User: The target is bacterial phosphopantetheine adenylyltransferase.

Target sequence: MRTAVFAGTFDPITLGHVDVVRRGLALFDEVVVSIGHNPAKSRTLSLETRVQLVEAACASLGNVRVDTYEGLTVEHARKLGAAAILRGLRDATDLGFEAPIAHANRGMAPAIETVFVLTDPALAFVSSSLMREIVAAGGDASRWLPPASWAALRAALRP

Starting minibinder: SIPVAGLTPREFFDAVREAYERQYGEPLADYDPDGPITPEQMDAIVAFAEENAAAEPGYRRLLDFLDDNPDIETIEELLRVFN

Predicted starting complex, target first:
């Protein structure tokens, strides 16, 4: 069984992320959506909420697991026995940021490759930070978010 | 404006830090170019990027990169060791 780790903060998971997970399931037998947790940093949504939102967004996609971790993503992937770390690239500029990280991770865990998929152009602008900004400003982000993510952001940013 | 194409994570952080220092007229507090980026320094840069993200695409890209890489502070230090 070939497992890929898809890591991020997921505050919240967006339809851009769901697309990457779906694309990963075409290449790997399992995708573990791995939520990074740093208790020293504040987040819009609690870790428990972020886990629930990832579960809801990925429920119909196939063999997806949700996990949480602290520390290095590559050590988390190694402990899971993953073959790869899965990443989405929106454009060539993303590769400039991603390539040094991928080199460092392969240096630390040579058995784990970083695999990139190019994001759907219609979703390239979709990011958690932009969705949080839109919702905080009173805007409607529902078309770019899983329904539970949309509801959770409204509850968190409009109480 | 912040040039983002072809930059490493550290070079990109430094470009944003230079923009921060230019706007406020003083250096980022306790910055050590040979040391790790502290949580306080990262918070200051993130707040600056949030204030400017609507005007400059590069700041949005920084925020997204940090969201997508929750271990980035640790990785940046390790990059120095390996490169």

All structures and binding outcomes here are computed predictions, not measurements.

Will Pro70→Asp let the binder engage the target more strongly?

Model: No, far less strongly, according to the prediction. The binder's Pro70 sits in a loop against the target's Gly8 and Gly36, and with aspartate no reliable binding arrangement emerges. The rigid ring probably shapes the loop to fit these glycines. The starting design remains the baseline.

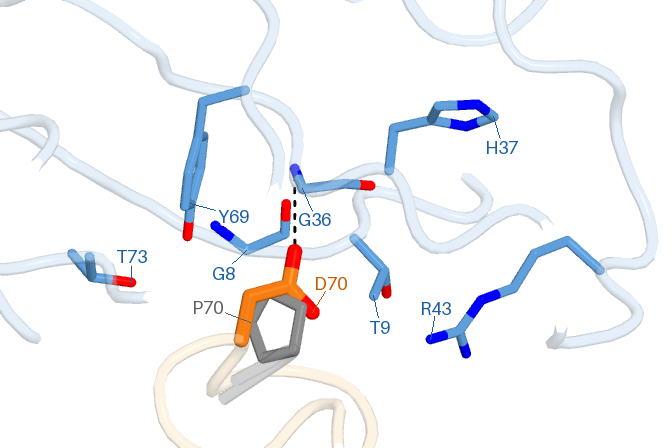
Pro70→Asp, with the old side chain gray, the new one orange and target residues, including Gly8 and Gly36, blue. Here and below, any dashes link polar atoms that lie close in one sampled model; a bond that most other predictions lack is treated as absent in the text.

User: Does the Asp71→Leu variant represent an improvement in binding?

Model: No, a large predicted regression. This loop aspartate rests against the target's Leu72 and Thr73 and hydrogen-bonds to Thr73's backbone and side chain. Leucine's side chain cannot make those bonds, which may explain why the binder's placement becomes uncertain.

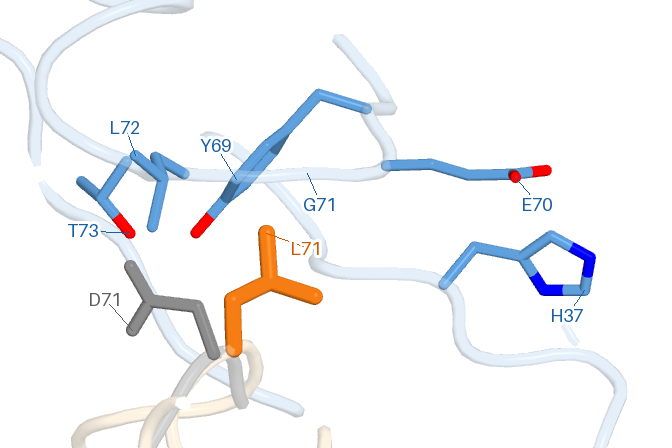
Asp71→Leu near target Gly71, Leu72 and Thr73.

User: Gain, loss or no change from Phe65→Tyr?

Model: A predicted gain. The ring, in the binder's third helix, stays against the target's Phe97 and now also touches and hydrogen-bonds to Asp94. The binder's Leu7, Pro9 and Ile72 pick up contacts with Phe97 too, so the benefit may extend beyond the hydroxyl's bond. Tyr65 joins the baseline.

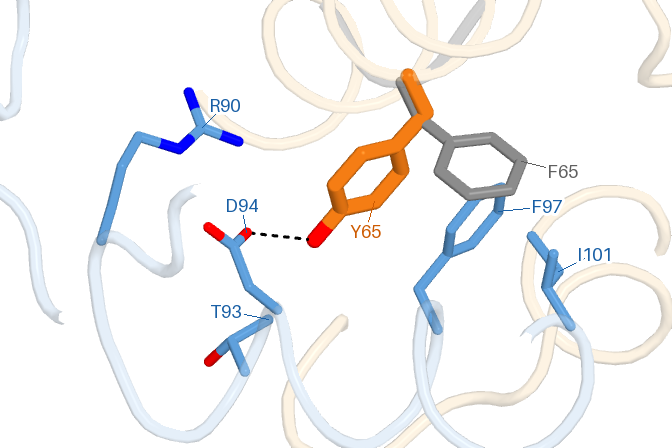
Phe65→Tyr beside target Asp94 and Phe97.

User: True or false: compared with the baseline, Tyr24→Arg + Glu56→Asp changes binding very little.

Model: False; predicted binding improves. Neither position 24, in the first helix, nor position 56, in a loop, touches the target consistently before or after. The binder's Leu79 regains a contact with the target's Ala104 that disappears in the previous trial, but the contacts offer no clear explanation. Both substitutions carry forward, their separate effects unknown.

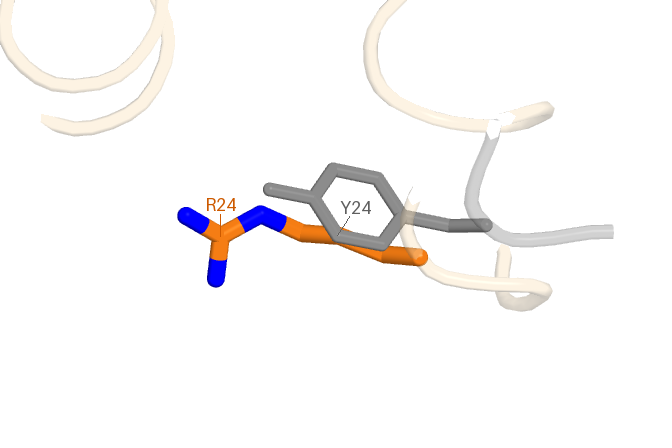
Tyr24→Arg, with no target residue near enough to draw.

User: Does the binder bind the target better with Phe82→Met?

Model: No, about the same in the prediction. Neither side chain at this fourth-helix position keeps a lasting contact with the target, which fits the neutral result. The baseline keeps Phe82.

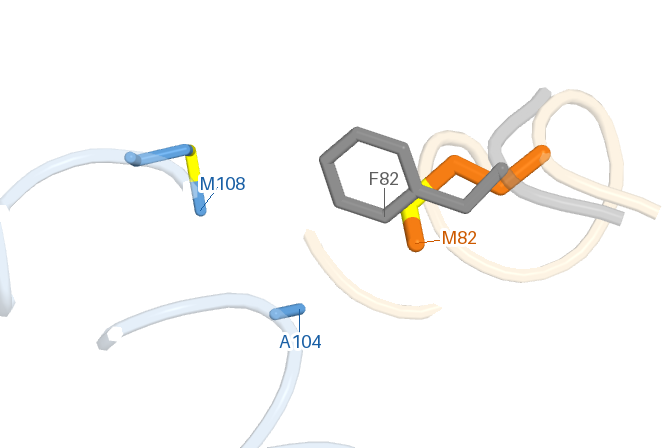
Phe82→Met with target Ala104 and Met108.

User: Will Tyr65→Phe + Asn69→Asp let the binder engage the target more strongly?

Model: No, it is expected to engage less strongly. Phe65 touches the target's Phe97 and Glu98 but loses Asp94. In the following loop, Asp69 trades asparagine's hydrogen bond to the target's Arg87 for a salt bridge, while bringing negative charge close to Glu98, and the binder shifts. Repulsion may contribute, but this trial also undoes an earlier gain. Neither substitution is kept.

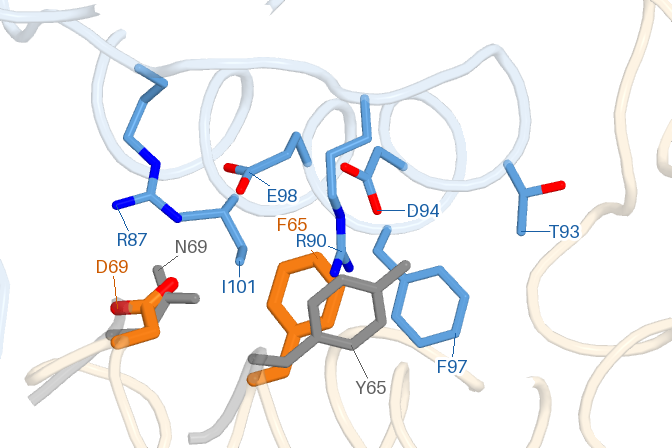
Tyr65→Phe + Asn69→Asp among target Arg87, Asp94, Phe97 and Glu98.

User: Is the Glu73→Gln variant an improvement in binding?

Model: No; modelled binding is neither better nor worse. The fourth helix loses a salt bridge to the target's Lys41, and glutamine only grazes Asn38 and Ala40. New contacts may compensate: the binder's Asp67 pairs with Lys41, its Leu66 leans on that lysine, and its Met42 meets Ala40. Glu73 stays.

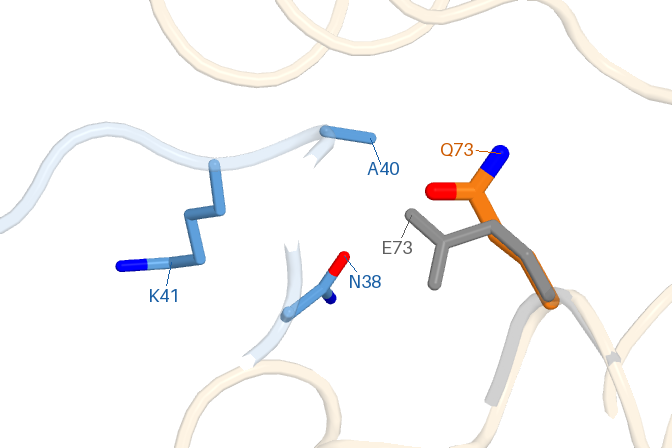
Glu73→Gln near target Asn38, Ala40 and Lys41.

User: Gain, loss or no change from Leu79→Met?

Model: A computed gain. Leucine, in the fourth helix, touches the target's Pro100 and Ala104, whereas methionine touches only Ala104. The binder's Leu7 and Arg61 settle against the target's Phe97, and its Pro9 leaves Phe97 and Ile101. Its Tyr65 gains Ile101 but loses the hydrogen bond to Asp94, so that bond appears dispensable. Flexible methionine may let the surrounding surfaces fit together better. Met79 enters the baseline.

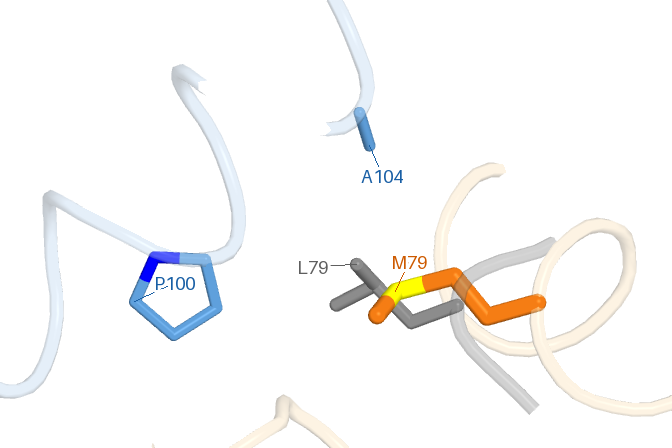
Leu79→Met beside target Pro100 and Ala104.

User: True or false: against the baseline, Ala54→Val + Arg61→Met changes binding very little.

Model: False; predicted binding deteriorates. Position 54, in the second helix, only brushes the target's Glu133 either way. Arg61, in the third, forms salt bridges with the target's Asp91 and Asp94 and lies against Thr93 and Phe97, while methionine retains only Thr93. Losing those bridges plausibly outweighs relief from the target's nearby, positive Arg90, though the substitutions are not tested separately. Both are dropped.

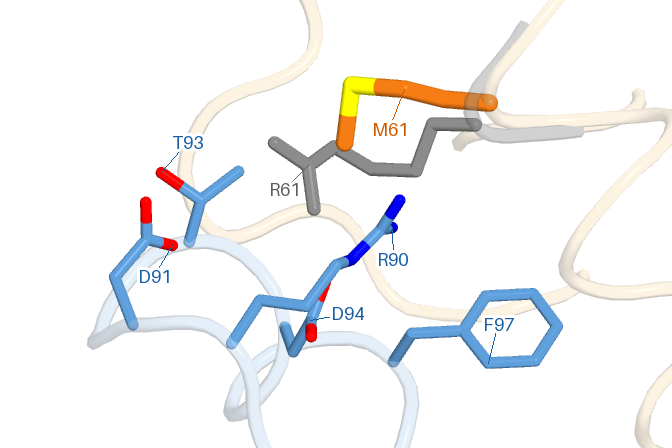
Arg61→Met among target Arg90, Asp91, Thr93, Asp94 and Phe97.

User: Does the binder bind better with Arg60→Gly?

Model: No, it is predicted to bind worse. Arg60, in the third helix, hydrogen-bonds to the target's Ser129, rests on Leu130 and forms a salt bridge with Glu133. Glycine leaves only a faint touch on Ser129 and may also loosen the helix. The bond between binder Tyr65 and target Asp94 returns, apparently without making up the loss.

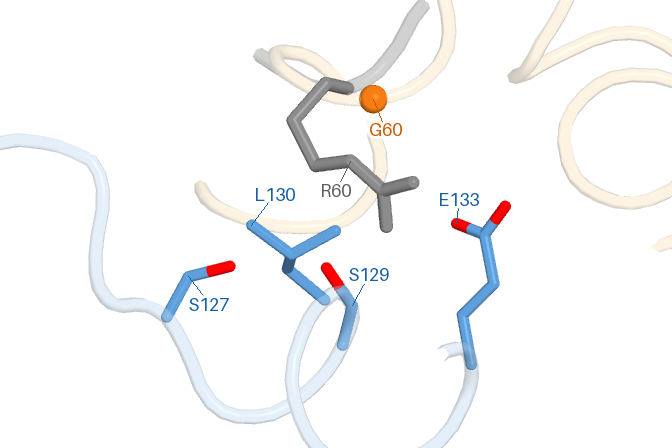
Arg60→Gly facing target Ser129, Leu130 and Glu133.

User: Will Pro70→Ser let the binder engage the target more strongly?

Model: No, predicted engagement is far weaker. Proline's fit against the target's Gly8 and Gly36 gives way to a complex too uncertain to interpret. Since small, neutral serine also fares badly, the trouble with aspartate here is probably the missing ring more than the charge.

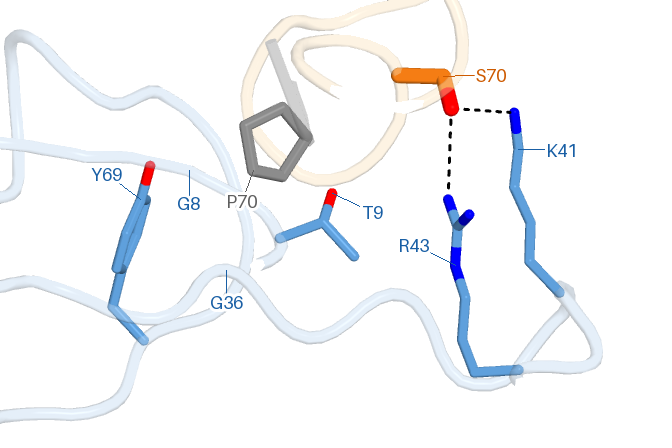
Pro70→Ser near target Gly8, Thr9 and Gly36.

User: Does Tyr65→Asn + Ile75→Met represent an improvement in binding?

Model: No, a large computed regression. Asn65 still touches the target's Phe97 and adds a hydrogen bond to Arg90, but loses Ile101. In the fourth helix, Met75 presses on the target's Ile101 and Met108, where isoleucine makes only glancing contacts. Removing an aromatic ring from this hydrophobic patch is a plausible cause, though either substitution could contribute. Neither carries forward.

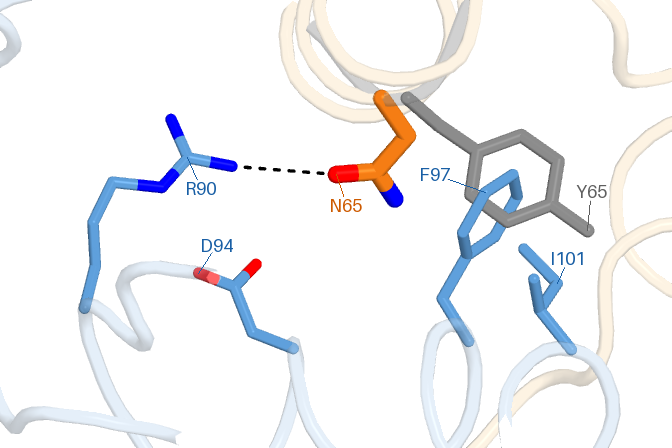
Tyr65→Asn among target Arg90, Asp94, Phe97 and Ile101.

User: Gain, loss or no change from Arg60→Val + Leu63→Thr?

Model: A large predicted loss. In the baseline, both residues meet the target's Ser129, and Arg60 also reaches Leu130 and Glu133; the variant cannot be placed with confidence. Valine cannot form the salt bridge, and both new residues branch close to the backbone, which may destabilize the third helix. Their individual shares are unknown.

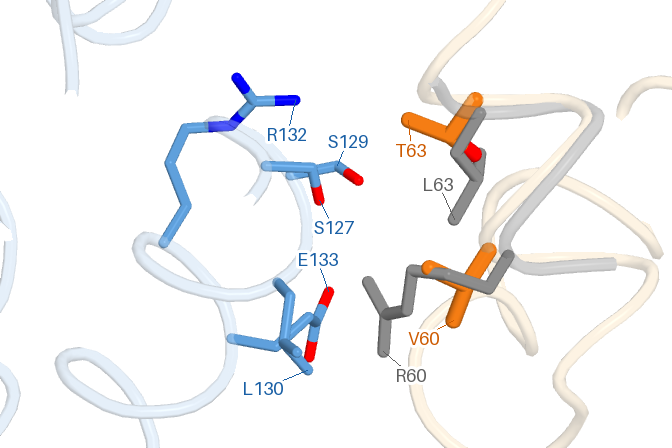
Arg60→Val + Leu63→Thr facing target Ser129, Leu130 and Glu133.

User: True or false: relative to the baseline, Phe12→Tyr + Asp71→Gln changes binding very little.

Model: False; modelled binding deteriorates sharply. Position 12, in the first helix, touches the target's Phe97 with either ring. Gln71 retains the target's Leu72 and a hydrogen bond to Thr73's side chain, but loses the bond to its backbone. The binder shifts, and its Thr74 leaves Leu72. Together with the leucine trial, this suggests that short aspartate fits best, although Tyr12 may share the blame.

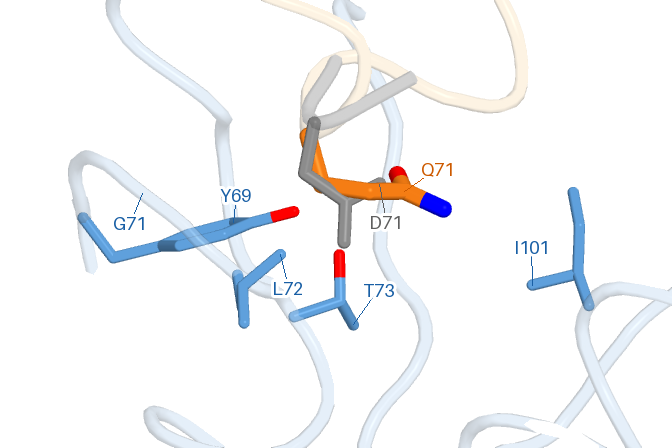
Asp71→Gln beside target Leu72 and Thr73.

User: Does the binder bind better with Ile75→Leu?

Model: No, worse, by the prediction. Isoleucine only skims the target's Leu72, Ile101, Ala104 and Asn105, while leucine sits more firmly on Leu72 and Ile101. The binder's Met79 gains the target's Pro100, but its Leu7 loses Phe97. These contacts do not clearly explain the decline. Ile75 stays.

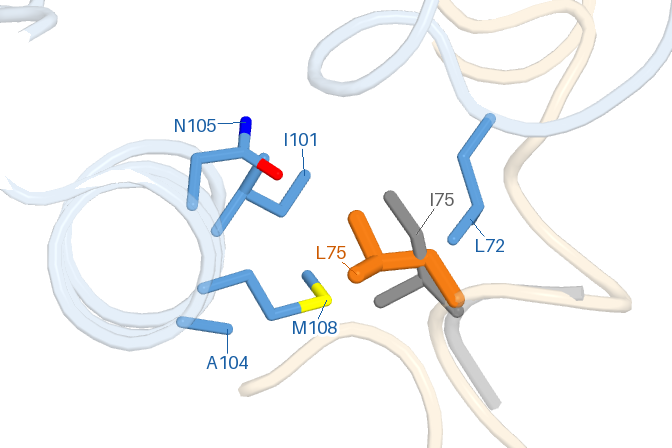
Ile75→Leu among target Leu72, Ile101, Ala104 and Asn105.

User: Will Leu78→Pro let the binder engage the target more strongly?

Model: No, it is expected to engage far less strongly. Leu78 lies against the target's Leu72, whereas proline holds no stable contact, and the binder's Leu7 again loses the target's Phe97. Lacking a backbone amide hydrogen, proline probably also disrupts the fourth helix. The baseline keeps Leu78.

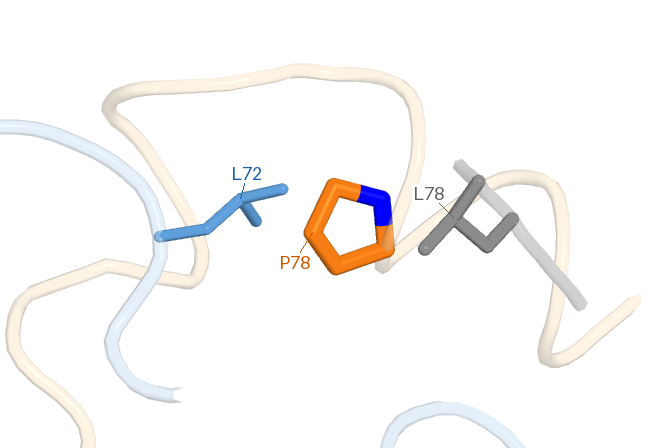
Leu78→Pro near target Leu72, with the old binder superimposed on the new pose.

User: Which design is best overall?

Model: The one carrying Tyr24→Arg + Glu56→Asp + Phe65→Tyr + Leu79→Met. It is predicted to bind far better than the start, with a confidently modelled interface.

Final sequence: SIPVAGLTPREFFDAVREAYERQRGEPLADYDPDGPITPEQMDAIVAFAEENAAADPGYRRLLDYLDDNPDIETIEELMRVFN

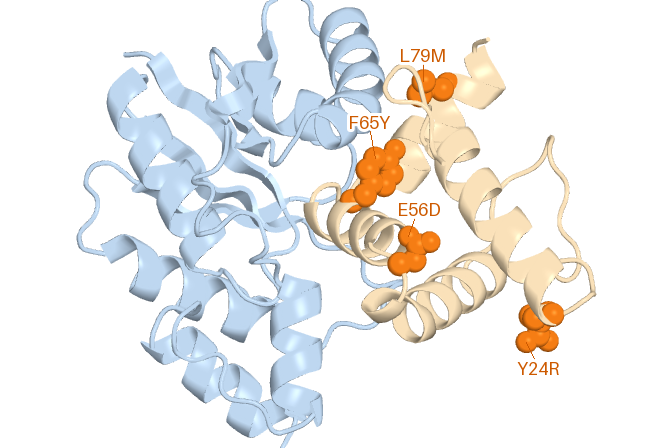
The final complex, with the target pale blue, the binder pale orange and side chains that differ from the start as orange spheres.

User: What does this target want from a binder?

Model: The predictions favor a third helix with complementary charges: Arg60 for the target's Ser129 and Glu133, and Arg61 for its Asp91 and Asp94. The binder's Asp64 and Asp67 pair with the target's Arg90 and Arg132, though no trial varies them. In the following loop, the preference is for rigid Pro70 against the target's glycines and short, hydrogen-bonding Asp71 at its Thr73, perhaps with neutral Asn69 at its Arg87.

The target's hydrophobic surface suits aromatic Tyr65 against its Phe97 and Ile101, flexible Met79 against its Ala104, and Leu78 against its Leu72. Away from the interface, the binder's Arg24 and Asp56 are favored as a pair, for unclear reasons.

The predictions argue against replacing the binder's Pro70 or Asp71, removing its interface arginines, or putting proline at position 78. They also caution against choosing a side chain for extra contact alone, since position 75 fares better with lightly touching isoleucine than with more closely packed leucine.